# Design review: a minibinder against an actinomycete HEXXH motif protein

The target is an HEXXH motif domain-containing protein from Actinomycetes.

Target sequence: MFSEGVTVESPSLVEQELLGRAVQVLERTGTLRCFSDSVGVVAVLGTAEPGAPTATWATGGLPYVVHLHLLPRPELIARDLIHEATHTHLNDWLASRDIRLDPVTPVYWSPWKDSKRPLFGFTHSIMAFSVVTAFLATVMADSGTDQSWLRVFHDAERDRLRSCAESVTSALSMLPDELSSNLSDVYTLATA

Starting binder: MSKIVQDGDFILILAEDEEAVRKFIRDNGYKLLEMRYRPDLNQTFASIEDPEGNKLYVIALLKR

Here is the predicted structure of the unmutated complex.
Amino acid sequence: MFSEGVTVESPSLVEQELLGRAVQVLERTGTLRCFSDSVGVVAVLGTAEPGAPTATWATGGLPYVVHLHLLPRPELIARDLIHEATHTHLNDWLASRDIRLDPVTPVYWSPWKDSKRPLFGFTHSIMAFSVVTAFLATVMADSGTDQSWLRVFHDAERDRLRSCAESVTSALSMLPDELSSNLSDVYTLATA
Amino acid sequence: MSKIVQDGDFILILAEDEEAVRKFIRDNGYKLLEMRYRPDLNQTFASIEDPEGNKLYVIALLKR
């Protein structure tokens, strides 16, 4: 029922301040409305036991809830929020159109797992990482590029996206036209 | 071709795998306080303490 090694706690004043700063990053980059349309609650996760797997996840229902461990930089917290919001938005879009993508047959090589993934999981990954990479580019432009770690982070993510271009092209050919066009646009923006 | 970038108390590492992150921590005499792996992102987060007692934070982007 509950994940082993994971606790949910009321956020401390320090955690509340970090989350507030992450929301400000979303506001400055023009992404706050997209996030707030997809997510109603943020649940801050407590410390996991050493070595236990941890993850950010969202639970369906009303409101949509994102669970995350707060990272020590507001830009990375904002990235995590947008990453999860993108998954939620894509799921809502597919459900509203009664579209099912193959969740089983592993066809598309993914650099994040160095393994093949099915169309459903691969599409979710490419959409989320493309949106996040484009978001990081916007953050870099807004900050005046004084944060060298952010540039290294962004470039590493962009390079991973570029490395699976063949898989992306293949997946686009199997997607409904509207989704294929939207994914192609954001992927192109993220890999520019 | 590993890359390490530090910004104050934050360290970003481009690492081959989690063992490379653990080796980095050992080789610098850091004390590991907490480590979490994010499978959906293939990332490792760690909080560590340097020999002087300062708390530092590591994000590692894993190739594996």

All structures here, and every gain, loss or tie in binding, are computed rather than measured.

## 1. R36K+L41Y+F45L

In the starting binder, strand residue R36 lay against target T54 and H69, loop residue L41 against H83 and F129, and strand residue F45 against L71 and P72. Due to these mutations, the predicted interaction was reinforced, and the variant became the template, the best design so far and the basis for further mutations.

Y41 kept the leucine's partners, added target R79 and D80, and hydrogen-bonded to E84. K36 made no steady contact, L45 kept only L71, and hydrogen bonds to target T54 and T56 disappeared. Tyrosine's ring and hydroxyl plausibly suited this partly polar site, although its contribution was not isolated.

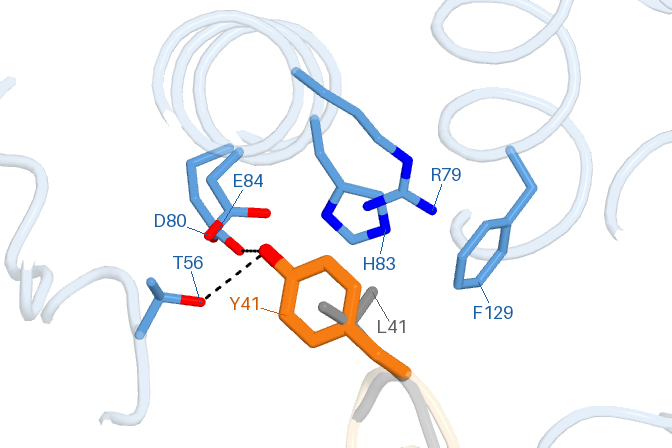
L41Y near target H83, E84 and F129, with the old side chain gray, the new one orange and target residues blue. Dashes in these pictures mark polar contacts in a single prediction; the text goes by what most predictions agree on, which may be fewer bonds.

## 2. D40E

Binder loop residue D40 formed a salt bridge with target K113. D40E was expected to lower affinity sharply, and the template stayed. No reliable bound structure emerged. The charge was unchanged, so the extra length may have fitted poorly in this version of the binder.

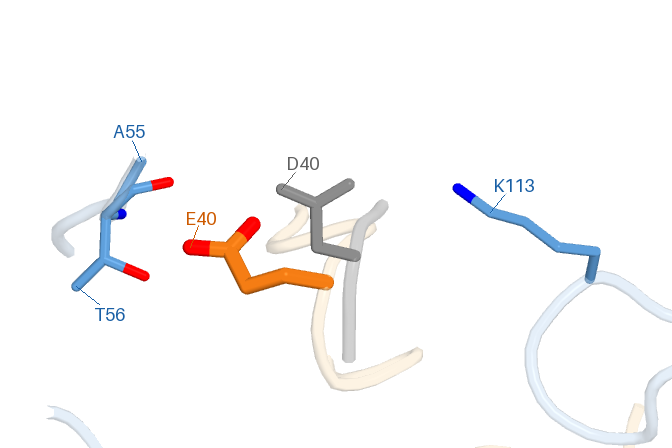
D40E overlaid on the template's pose, near target A55, T56 and K113.

## 3. L12A+L45M+L61F

Three binder strand leucines changed: L12 had rested on target W149, V152 and F153, L45 on L71, and L61 on F153. Introducing these mutations was predicted to lower binding greatly, and they were dropped. The model could not place the binder with confidence. Alanine may have left a hydrophobic gap, or phenylalanine crowded F153.

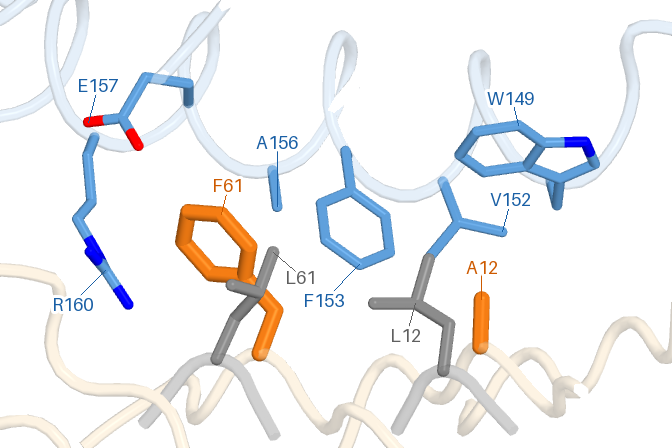
L61F and L12A beside target W149, V152 and F153.

## 4. L61P

L61, in the binder's last strand, contacted target F153. Proline rendered the binder far less potent in the prediction and was not kept. The binding mode became uncertain, probably because proline lacks a backbone NH and distorts strands.

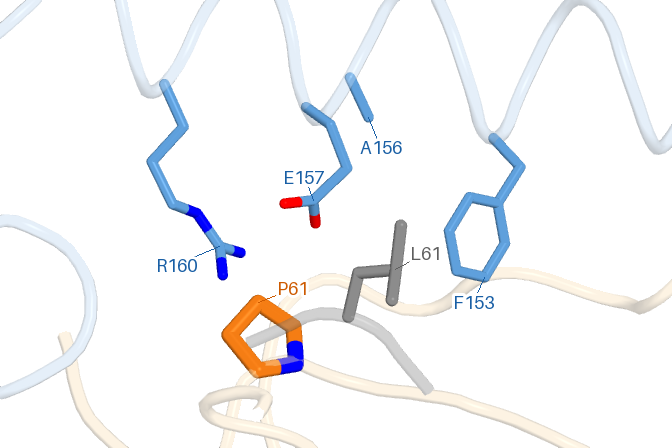
L61P overlaid on the template's pose, near target F153, A156 and R160.

## 5. M1I+K36R+D40E

The binder's terminal M1 and strand residue K36 had no steady target contact, while loop residue D40 paired with target K113. The computed effect on binding was favorable, and this variant became the template.

The restored R36 leaned on target H69 and hydrogen-bonded to it. I1 stayed off the interface, and E40 only grazed K113 and F129. Since D40E alone had done badly, arginine's regained contact was the likeliest explanation, though it was not tested separately.

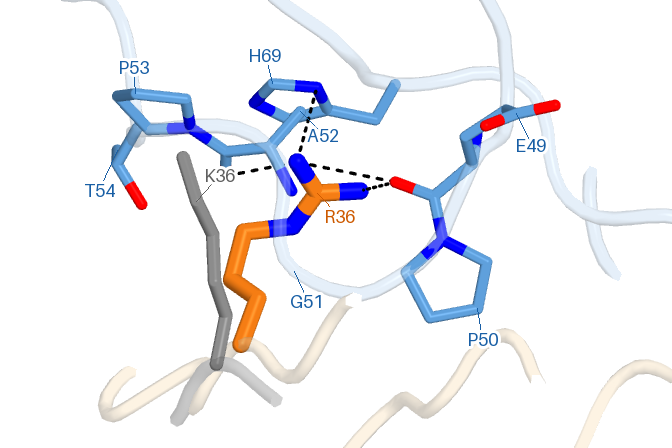
K36R beside target T54 and H69.

## 6. R22K+E40D+Y41L

Binder helix residue R22 had no steady contact. In the loop, E40 brushed target K113 and F129, while Y41 contacted R79, H83 and F129 and hydrogen-bonded to E84. With these mutations, the binder was expected to bind less tightly, so the template stood.

K22 made no steady contact and D40 only marginal ones. L41 retained H83 and F129 but lost R79 and the E84 bond, again suggesting that tyrosine mattered.

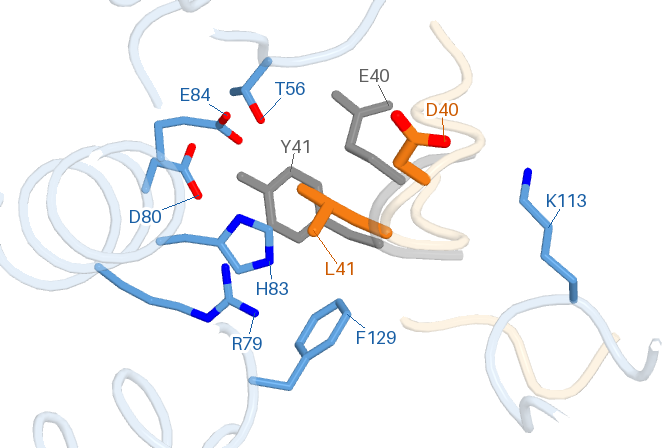
Y41L and E40D near target H83, E84, K113 and F129.

## 7. L45Q+A46V+Y57F

In the binder's strands, L45 touched target L71, Y57 touched P72, and A46 had no steady partner. Due to these changes, the modelled interaction was severely undermined, and they were discarded.

Q45 scarcely reached L71, V46 stayed off the interface, and F57 contacted both L71 and P72. Placing a polar amide at a hydrophobic patch may have outweighed new hydrogen bonds from binder Y41 to target D80 and R160.

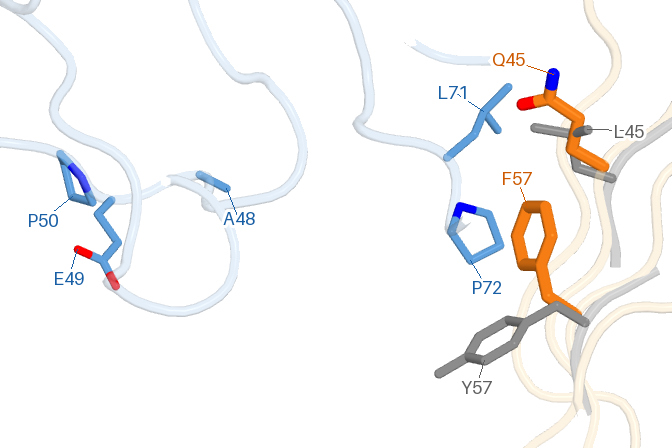
Y57F and L45Q beside target L71 and P72.

## 8. E34M+Q43E+S47I

Among these binder strand residues, E34 grazed target P50, Q43 grazed R79 and F153, and S47 had no steady contact. The mutations were expected to leave affinity about the same, and the template was retained.

M34 and I47 made no steady contacts. E43 gained a salt bridge with target R79 but also approached E157, so attraction and repulsion may have cancelled.

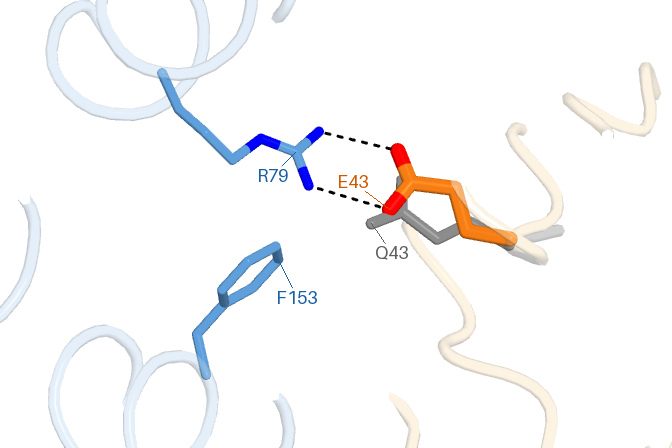
Q43E near target R79 and F153.

## 9. D7R+D9V+E34S

D7, on the binder's first strand, held target R73 through a salt bridge and a backbone hydrogen bond, and also bonded to and lay against W149. Loop residue D9 paired with R73 too, while strand residue E34 skimmed P50. Introducing this set was predicted to lower binding drastically, and it was set aside. No dependable complex formed. Removing both acids and placing an arginine beside R73 probably turned attraction into repulsion.

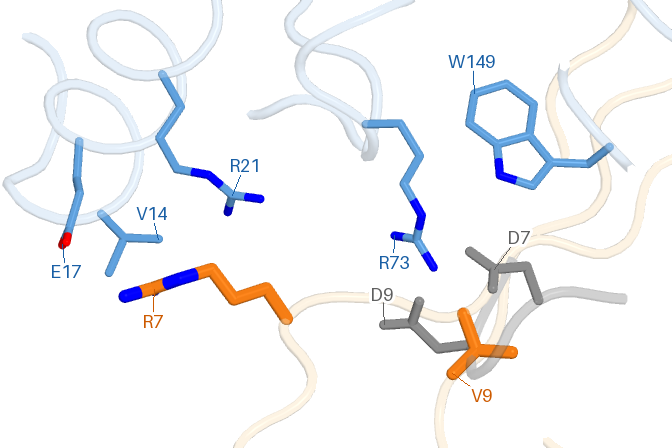
D7R and D9V overlaid on the template's pose, near target R73 and W149.

## 10. Q43K

Binder strand residue Q43 lightly touched target R79 and F153. Lysine rendered the modelled binder much less potent and was not adopted. Its placement was unresolved. Repulsion from R79 was a plausible cause, consistent with the earlier tolerance of glutamate here.

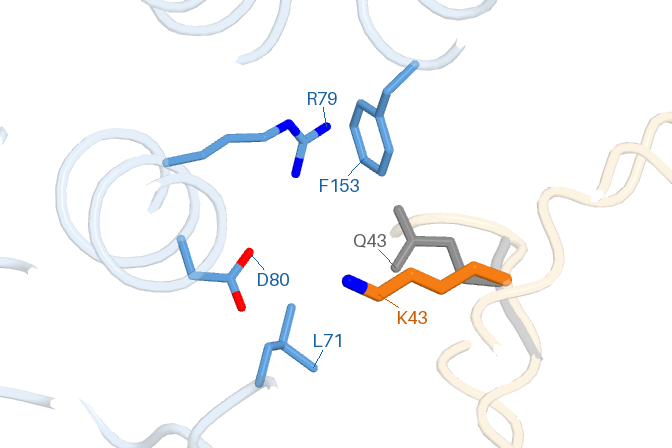
Q43K overlaid on the template's pose, near target R79, D80 and F153.

## 11. L12M+K63Y+R64N

Binder strand residue L12 sat on target W149, V152 and F153. In the tail, K63 brushed target R160 and R64 formed a salt bridge with D114. The predicted effect on binding was strongly unfavorable, leaving the template in place. With no trustworthy complex, poorer packing by the flexible methionine could not be distinguished from loss of the salt bridge.

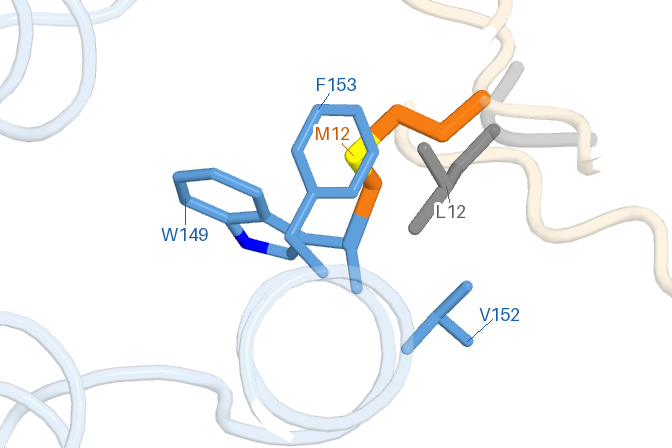
L12M beside target W149, V152 and F153.

## 12. I59L

I59, in the binder's last strand, contacted target L71 and P72. With I59L, the binder was expected to bind more tightly, and it became the template.

L59 kept L71 and exchanged P72 for F153. Leucine branches farther from the backbone, which probably let it bridge the two hydrophobic patches. Binder V5 also gained target S148, and Y41 traded R79 for D80.

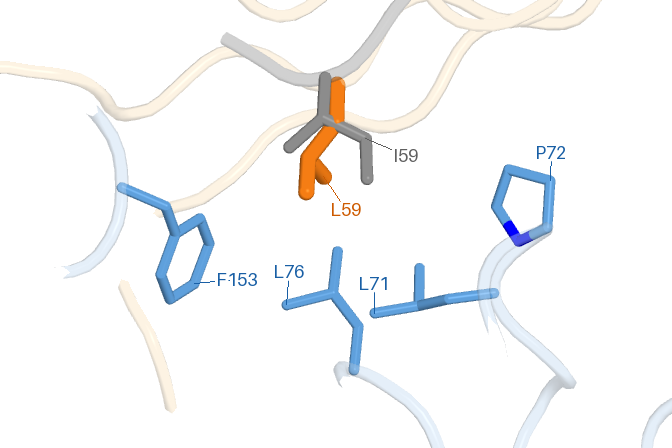
I59L among target L71, P72, L76 and F153.

## 13. F10R

F10, on the binder's second strand, nestled among target P72, R73, L76 and W149. Due to F10R, the predicted interaction was badly undermined, and phenylalanine stayed. No convincing binding mode remained. Arginine likely sacrificed aromatic packing while bringing a positive charge beside R73.

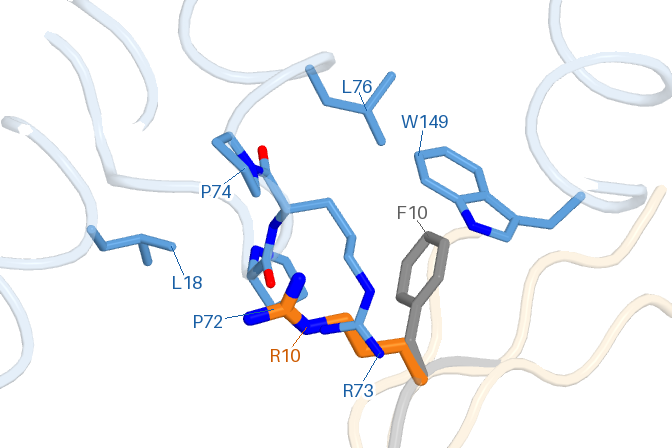
F10R overlaid on the template's pose, near target P72, R73, L76 and W149.

## 14. D7S+L14M+Q43R

In the binder's strands, D7 gripped target R73 and W149, L14 contacted V152 and A156, and Q43 grazed R79 and F153. These mutations were expected to lower affinity steeply and were not carried forward. The binder could not be positioned reliably. Either losing the acid at R73 or adding a positive charge near R79 would fit earlier results.

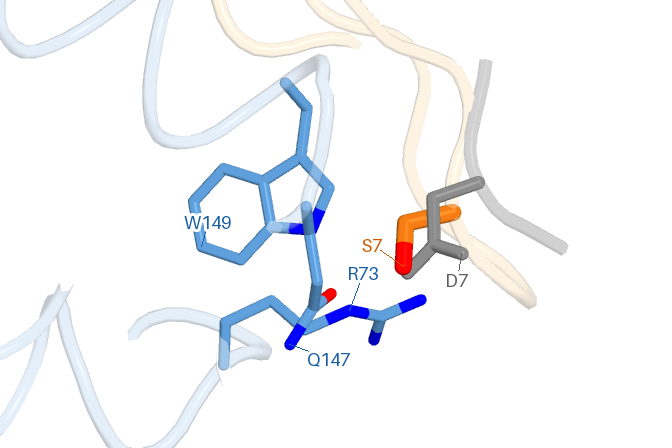
D7S overlaid on the template's pose, near target R73, Q147 and W149.

## 15. R36L+Y41T+L62Y

Binder strand residue R36 contacted target H69, loop residue Y41 engaged D80, H83, E84 and F129, and strand residue L62 made a backbone hydrogen bond to R160. Introducing these mutations was predicted to lower binding, and the template was kept.

L36 contacted T54 instead, and Y62 preserved the backbone bond. T41 made only glancing contacts with R79, F129 and R160, probably being too short to replace tyrosine.

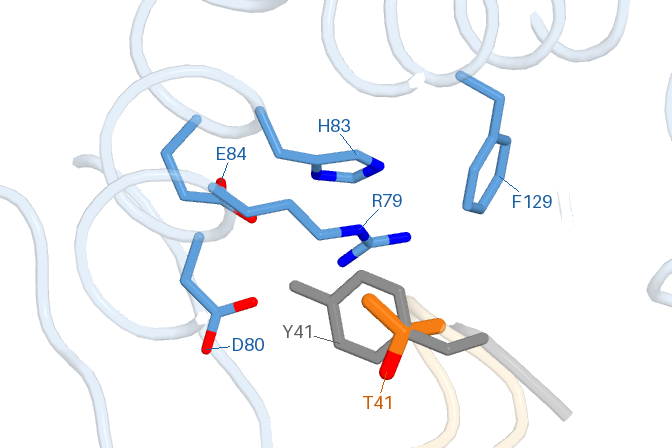
Y41T near target R79, D80, H83, E84 and F129.

## What the predictions favor

The best design came from variant 12 and carried M1I+D40E+L41Y+F45L+I59L. It had a confidently modelled interface and was predicted to bind far better than the starting binder.

Final binder: ISKIVQDGDFILILAEDEEAVRKFIRDNGYKLLEMRYRPEYNQTLASIEDPEGNKLYVLALLKR

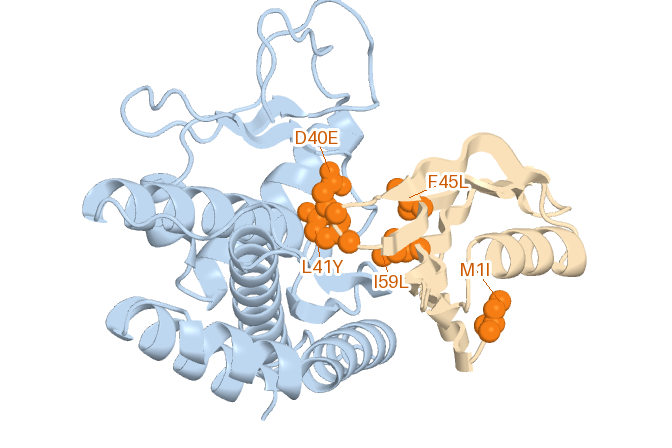
The final complex, with the target pale blue, the binder pale orange and side chains differing from the start as orange spheres.

The predictions favored a hydrophobic binder sheet against target L71, P72, L76, W149, V152 and F153. That meant phenylalanine at binder position 10 and leucines at 12, 14, 45, 59 and 61, with L59 the only gain traced to a single mutation.

Around that core, they favored binder D7 and D9 facing target R73, R36 reaching H69, and Y41 lying on H83 and F129 while bonding to E84. Binder R38 paired with target D80 but was never varied, and the preferred acid at position 40 appeared to depend on context.

The clearest things to avoid were positive charges at binder positions 10 and 43 and proline at 61. Combined mutations also argued, less directly, against removing the acids at 7 and 9, shrinking 12 or 41, and making 45 polar.